Client: This site mixes greasy methionines and a leucine on helices with threonines and acidic loop residues. How does a nanobody cover the hydrophobic part without stranding the polar groups?

The target, a DRTGG domain-containing protein from a Spirochaetaceae bacterium: MTVEEIVKIVNGSIVTSTDISHNHAVSYGFASDLMSDVLTVTADQVLLITGLSNAQTVRTAMMSDIHVVLFGRNKKVTAEMRSLAEQNEIVLLSTAYSVFRAAGELYRAGLKPIF

The starting nanobody: QVQLVESGGGLVQAGDSLRLSCAASGRTFDILLAAWFRQAPGKEREFVAAIGRNGTNTYYADSVRGRFTISKDNAKNTVNLRMNSLKSEDTAIYYCAAKAKLYDSSGNPIGLAFYWGQGTQVTVSS

Folding the sequences together gives this model.
């Protein structure tokens, strides 16, 4: 599933530079607000779906080798978050959908669960 | 496979310091992430600290931030947890954990796995 497909499915937007969005596709989804659980994820090509829009979330994605993050509920993505993500080849996405709705629509569209 | 072995646990007084070490061994792997978790009696295992591959990207649980420091020694292939200003609430079994990229004998990547150590007891008396 490409970044463009994700954005279409969740009626979302790319909030980082589009230059890096073409390099990343995902096969798995993981929805969590508990960053210590995110650290334990072992699959490649993971989309993180979360309501926690902060720099720590971006750092957790970096540590977990996660390159695509979707924020629910139109949570604000700060300039710090965008800069950190772009420096580390991480695509940040935003949607008005709740985490549950975003995860559900993506699951129905073929995104695989990890657990 | 990858084996993680913790050391440095023990019985200490409140306010003391301890240093835990975690050694990784095994076949053809690359550690992407190392972490410490702990489990107090009657509680679920909880996150303590994590450190990324390069040793500079760290993350701490709020309960230990400012008191505990995670670090890597790449020469020794160890991950350390320095625990200062210990409290009775820090009494737990401490587990080392790591996410590793695995390779076959030809050097081809074959996947990711998450490993746990056997744990080391830390007891802080008041």
């Amino acid at each position: 599933m490409t970044v463009e497909e994700i954005v279409k499915i969740v009626n979302g937007s790319i909030v980082t530079s589009t230059d890096i969005s073409h390099n990343h596709a995902v096969s798995y989804g993981f929805a969590s607000d508990l960053m210590s659980d995110v650290l334990t994820v072992t699959a490649d090509q993971v989309l993180l779906i979360t309501g926690l829009s902060n720099a720590q979330t971006v750092r957790t994605a970096m540590m977990s080798d996660i390159h695509v993050v979707l924020f629910g509920r139109n949570k604000k993505v700060t300039a710090e978050m965008r800069s950190l993500a772009e420096q580390n080849e991480i695509v940040l996405l935003s949607t008005a959908y709740s985490v549950f709705r975003a995860a559900g629509e993506l699951y129905r569209a073929g995104l695989k669960p990890i657990f | 496979q990858v084996q993680l072995v913790e050391s440095g646990g023990g019985l200490v007084q409140a306010g003391d310091s301890l240093r835990l070490s975690c050694a990784a061994s095994g076949r053809t792997f690359d550690i992407l992430l190392a972490a410490w978790f702990r489990q107090a009696p009657g509680k679920e295992r909880e996150f303590v600290a994590a450190i990324g591959r390069n040793g500079t990207n760290t993350y701490y649980a709020d309960s230990v931030r400012g008191r505990f420091t995670i670090s890597k020694d790449n020469a020794k292939n160890t991950v350390n947890l320095r625990m200062n200003s210990l409290k009775s609430e820090d009494t737990a079994i401490y587990y080392c954990a790591a996410k590793a990229k695995l390779y076959d004998s030809s050097g081809n990547p074959i996947g990711l796995a998450f490993y746990w150590g056997q744990g080391t007891q830390v007891t802080v008396s008041s």

Consultant: Every structure and binding outcome here comes from computation, not measurement. Numbering is sequential along each chain, with no antibody scheme. Initially, binder Leu33, Phe47, Asn57 and Tyr59 cover the target's helical patch around Leu39 and Met63. In CDR3, Lys99 hydrogen-bonds to the target backbone, while Leu112 and Phe114 rest on target Thr42 and Thr40, respectively.

Client: Is Ala50→Thr/Ile51→Tyr/Lys99→Met better, worse or the same for binding?

Consultant: Far worse, by prediction, with no reliable pose. CDR2 residues 50 and 51 originally graze target Met63, and methionine cannot replace Lys99's hydrogen bonds to the backbone of target Leu39 and Val41. Any of the three could be responsible.

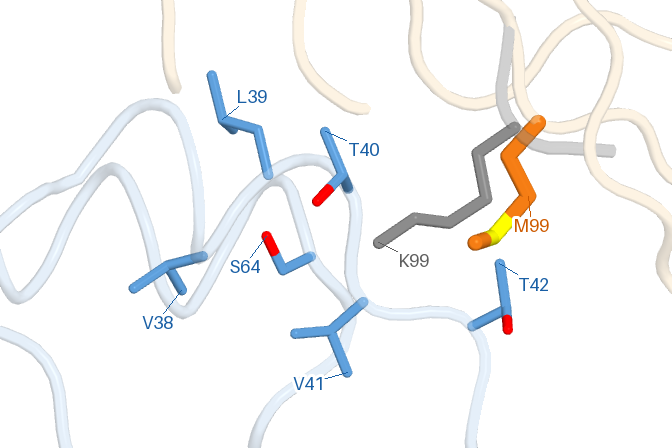
Lys99→Met laid onto the earlier pose near target Leu39 and Val41, with the old side chain gray, the new orange and the target blue. Dashes in these pictures mark polar contacts in a single prediction; some don't hold up in repeat predictions, and the text doesn't count them.

Client: Which direction does affinity move with Asn57→Leu?

Consultant: Upward, the model says. In CDR2, asparagine touches only target Met63, whereas leucine also reaches Arg59 and Met62. A nonpolar side chain probably suits these methionines and the arginine's hydrocarbon stem. This design becomes the incumbent, the best so far and the base for further substitutions.

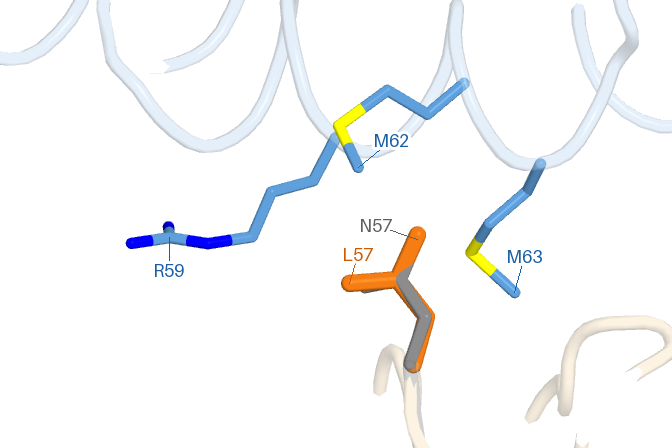
Asn57→Leu with target Arg59, Met62 and Met63.

Client: Does Leu57→Val/Leu112→Gln/Phe114→Tyr weaken the interaction?

Consultant: Yes, it is predicted to. Gln112 hydrogen-bonds to target Asp44, Tyr114 to the backbone of target Leu39, and binder Lys101 pairs with target Asp65. But the shorter Val57 loses target Met62, and position 114 stops packing on Thr40. The polar gains apparently fail to repay the lost packing.

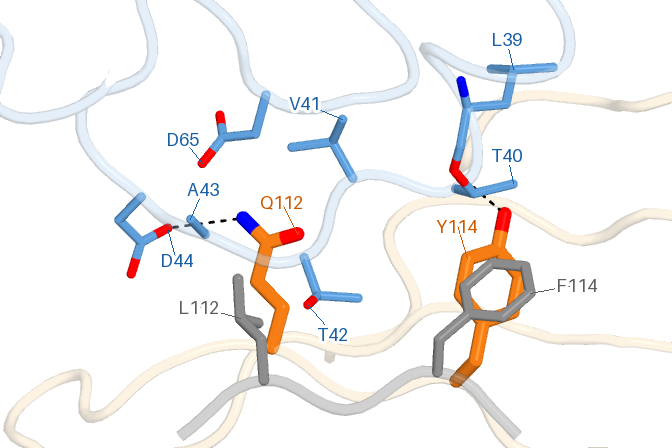
Leu112→Gln and Phe114→Tyr with target Leu39, Thr40, Thr42 and Asp44.

Client: How does Lys99→Ala compare with the incumbent?

Consultant: It is predicted to bind far worse, and no trustworthy pose emerges. Alanine removes the amine that bonds to the target backbone, which this design seems to depend on.

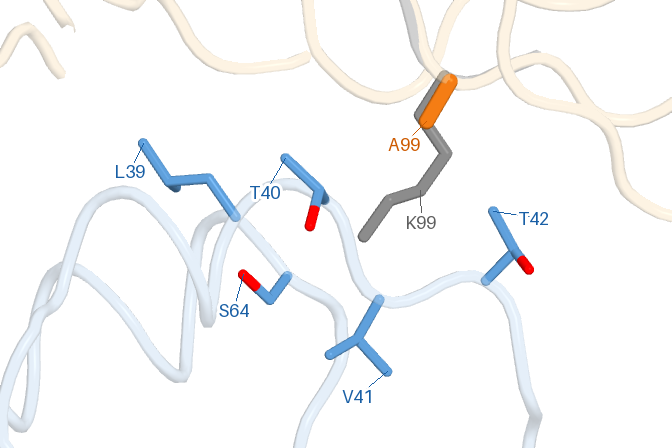
Lys99→Ala laid onto the earlier pose near target Leu39 and Val41.

Client: Where does affinity go with Lys99→Ile?

Consultant: Sharply downward in the prediction, again without a settled pose. Isoleucine has more bulk than alanine, but its side chain offers backbone carbonyls no hydrogen bond.

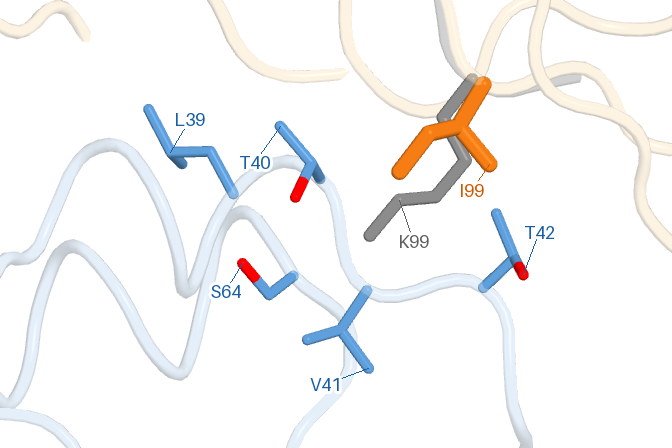
Lys99→Ile laid onto the earlier pose near target Leu39 and Val41.

Client: Does Leu57→Gln/Lys99→Ile/Phe114→Glu loosen binding?

Consultant: Yes, greatly, according to the model, which cannot place the binder reliably. Polar groups replace the side chains packed on the target's methionines and Thr40. Since Lys99→Ile alone does similar damage, we learn little about the other two.

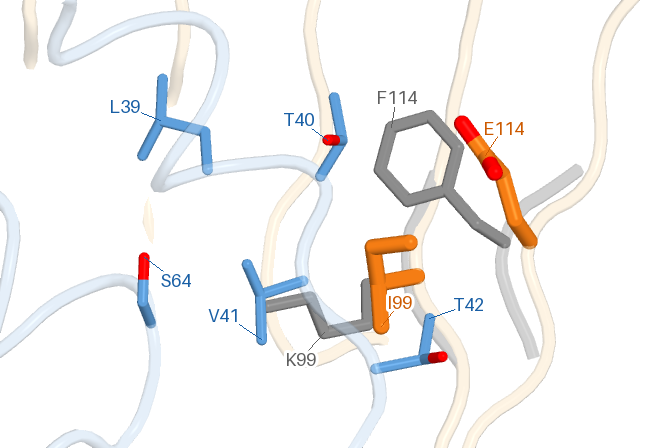
Lys99→Ile and Phe114→Glu laid onto the earlier pose near target Leu39, Thr40 and Val41.

Client: Is Lys99→Leu better, worse or the same?

Consultant: Far worse, as computed, with the pose uncertain. Leucine mimics lysine's hydrocarbon stem without its amine, suggesting that hydrophobic bulk cannot stand in for those backbone bonds.

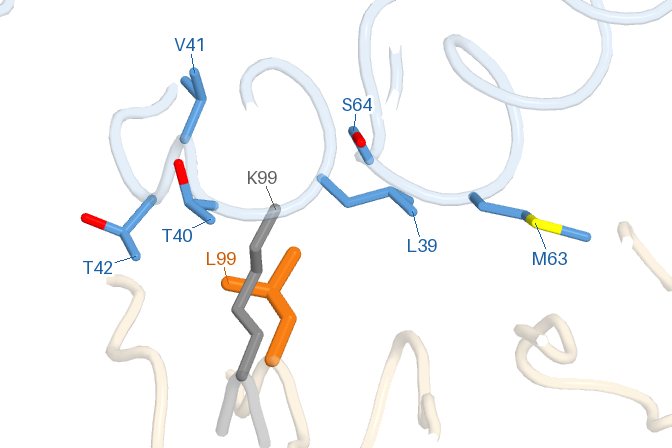
Lys99→Leu with target Leu39, Thr40 and Val41.

Client: Which way does Tyr59→Asn move affinity?

Consultant: Downward, by prediction. The CDR2 tyrosine lies against target Met35 and Gln56. Asparagine keeps Gln56, touches Met63 and hydrogen-bonds to Thr60, while binder Ala50 settles against Met63. Met35 is lost, however, and the ring's broad cover is probably worth more than these gains.

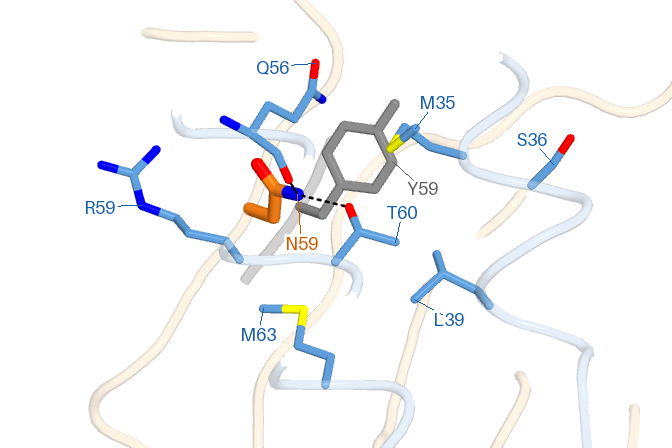
Tyr59→Asn with target Met35, Gln56, Thr60 and Met63.

Client: Does Phe114→Glu weaken the interaction?

Consultant: Yes, the predicted loss is large and leaves no dependable pose. The ring on target Thr40 gives way to a carboxylate, which is likely costly to bury and may be repelled by the target's acidic loops.

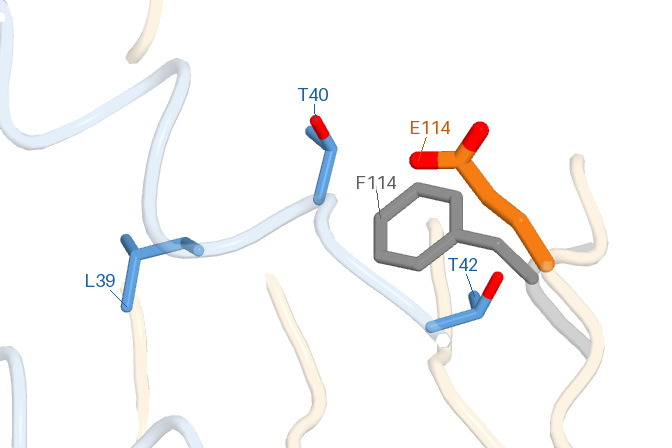
Phe114→Glu laid onto the earlier pose near target Leu39, Thr40 and Thr42.

Client: How does Leu57→Lys/Tyr59→Phe/Phe114→Tyr compare?

Consultant: Far worse in the model, with no convincing pose. Lysine brings positive charge to a position that packs on target Arg59 and the methionines, a plausible clash. Binder position 59 also loses a hydroxyl and 114 gains one, so the cause stays open.

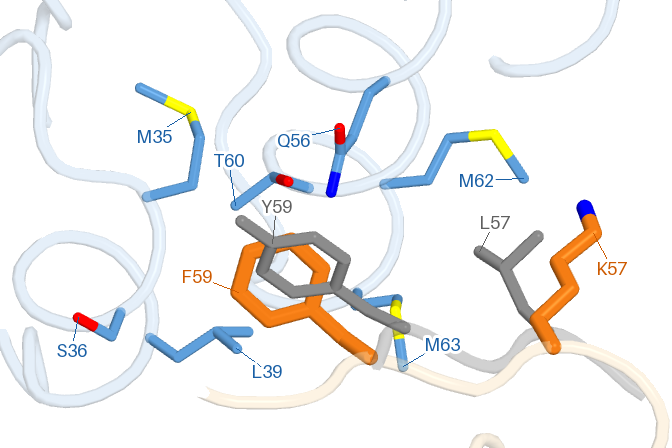
Tyr59→Phe and Leu57→Lys with target Met35, Gln56, Met62 and Met63.

Client: Which direction does affinity take with Ala34→Thr/Lys101→Arg/Leu112→Tyr?

Consultant: Upward, by prediction, making this the incumbent. Leu112 only packs on target Thr42. Tyr112 adds a backbone-to-backbone hydrogen bond there, extends over Ala43 and Asp65, and hydrogen-bonds to Asp65. Binder Arg101 now grazes that aspartate and Leu32 rests against it, while position 34 stays off the target. Tyrosine's ring and hydroxyl plausibly suit these polar loops, though its contribution is not isolated.

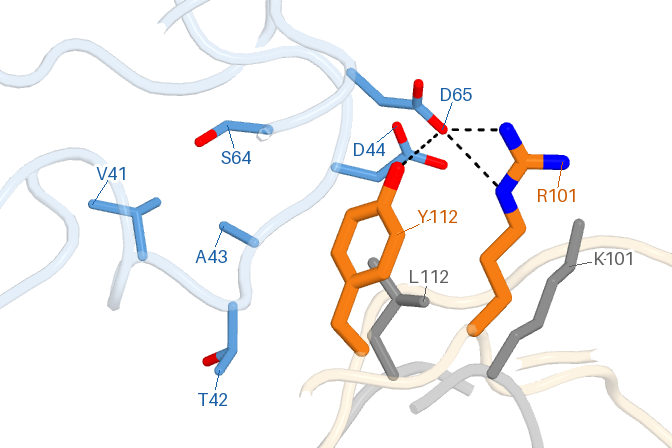
Leu112→Tyr and Lys101→Arg with target Thr42, Ala43 and Asp65.

Client: Does Leu32→Ile/Ile51→Val/Phe114→Met weaken binding?

Consultant: No, the modelled interaction tightens, and all three carry forward. CDR1 position 32 shifts from target Asp65 to Ser64, Val51 still only brushes Met63, and Met114 keeps the packing on Thr40. Such modest changes do not clearly explain the gain.

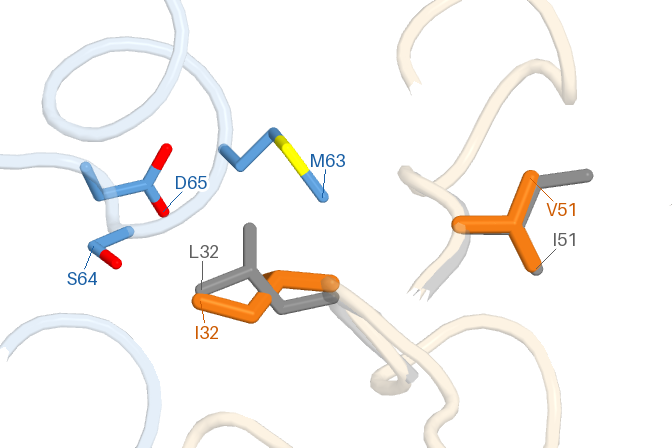
Leu32→Ile and Ile51→Val with target Met63, Ser64 and Asp65.

Client: Is Tyr112→Lys/Ala113→Glu/Met114→Leu better, worse or the same?

Consultant: Worse, by prediction. Lys112 gains a salt bridge to target Asp44 and hydrogen bonds to the backbone of Ala43 and Ser64, but gives up tyrosine's bonds to Thr42 and Asp65. Position 113 remains peripheral. Leu114 only skims target Thr40, although binder Lys99 now packs there, and binder Ile32 leaves Ser64. Again, new polar contacts seem not to offset a looser fit.

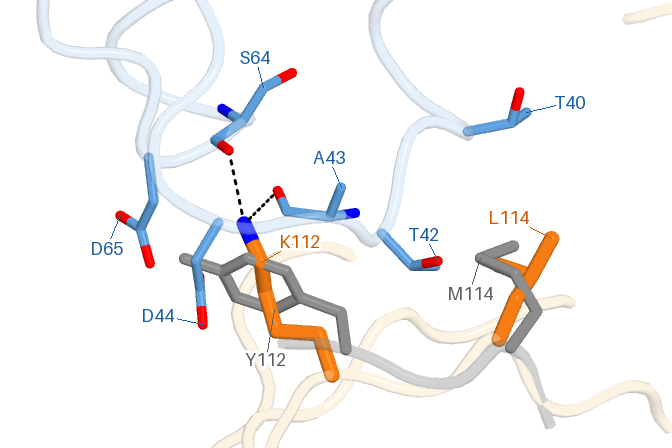
Tyr112→Lys and Met114→Leu with target Thr40, Thr42, Asp44 and Asp65.

Client: Where does Ile32→Met/Gly52→Leu/Tyr59→Trp send affinity?

Consultant: Steeply downward in the model, with no credible pose. Ile32 sits on target Ser64, Gly52 lies just beside Met63, and binder Tyr59 by now covers Met35, Ser36, Leu39 and Gln56. Larger side chains may crowd these spots, but no single culprit is identifiable.

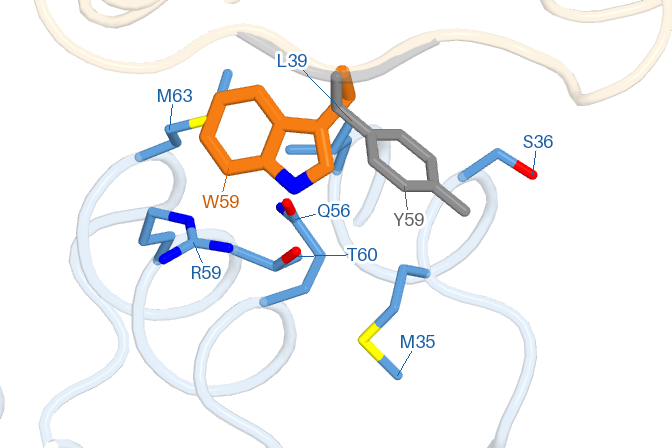
Tyr59→Trp laid onto the earlier pose near target Met35, Ser36, Leu39 and Gln56.

Client: Does Ala50→Lys weaken the interaction?

Consultant: Yes, severely, as predicted, and the pose becomes uncertain. Alanine lightly touches target Leu39 and Met63, where a long, charged side chain probably finds neither room nor a partner.

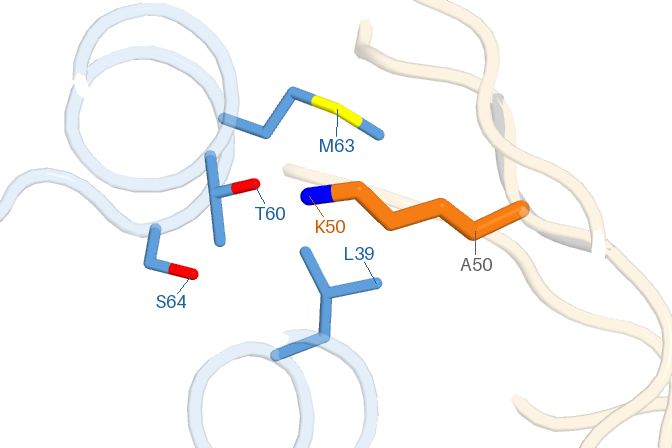
Ala50→Lys laid onto the earlier pose near target Leu39 and Met63.

Client: How does Thr58→Ser/Lys99→Ala/Gly111→Arg compare with the incumbent?

Consultant: It is predicted to bind better and takes its place. Ala99 loses the backbone bonds and only grazes target Thr42. Position 58 trades a faint touch on target Gln56 for one on Met63, and Arg111 loses glycine's light contact with Thr42 and Asp44. Binder Met114 gains packing on Thr42, but Tyr112 loses its hydrogen bonds to Thr42 and Asp65. These contacts do not explain the improvement. Lys99→Ala alone is very damaging in the earlier design, so the need for lysine apparently depends on the surrounding sequence.

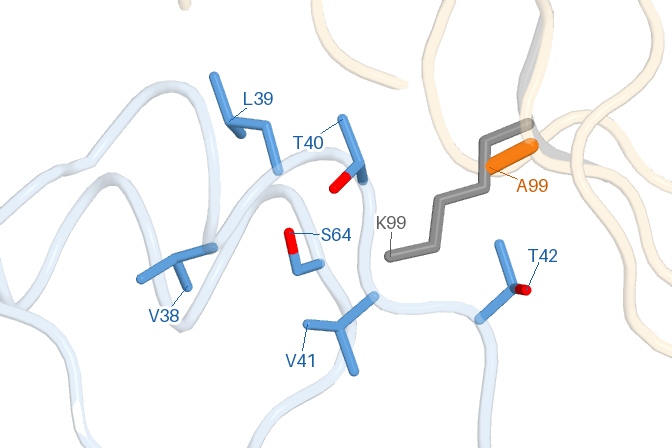
Lys99→Ala with target Leu39, Val41 and Thr42.

Client: Which design is best overall?

Consultant: That one, predicted to bind far better than the start, with a confidently modelled interface.

Its sequence: QVQLVESGGGLVQAGDSLRLSCAASGRTFDIILTAWFRQAPGKEREFVAAVGRNGTLSYYADSVRGRFTISKDNAKNTVNLRMNSLKSEDTAIYYCAAAARLYDSSGNPIRYAMYWGQGTQVTVSS

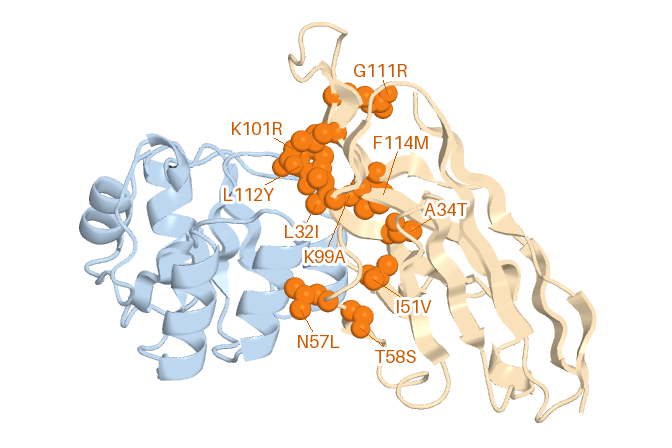
The final complex, with the target pale blue, the binder pale orange and side chains differing from the start as orange spheres.

Client: What does this target want from a binder?

Consultant: The predictions favor hydrophobic and aromatic cover on its helices. Binder Leu33 and framework Phe47 hold target Leu39, Leu57 lies across Arg59, Met62 and Met63, and binder Tyr59 spans Met35 to Gln56. Target Thr40 takes nonpolar partners, here Phe37 and Met114, and Ser64 takes Ile32. The loops suit an aromatic ring and positive charge: Tyr112 covers target Thr42, Ala43 and Asp44, Arg101 forms salt bridges with Asp44 and Asp65, and Arg53 pairs with Asp65. Several of these roles rest on modelled contacts or grouped substitutions alone.

The predictions argue against lysine at binder position 50, glutamate at 114, asparagine at 59, and trading packing for extra polar bonds. They favor keeping Lys99 in the early design, while alanine is tolerated there in the more extensively changed one.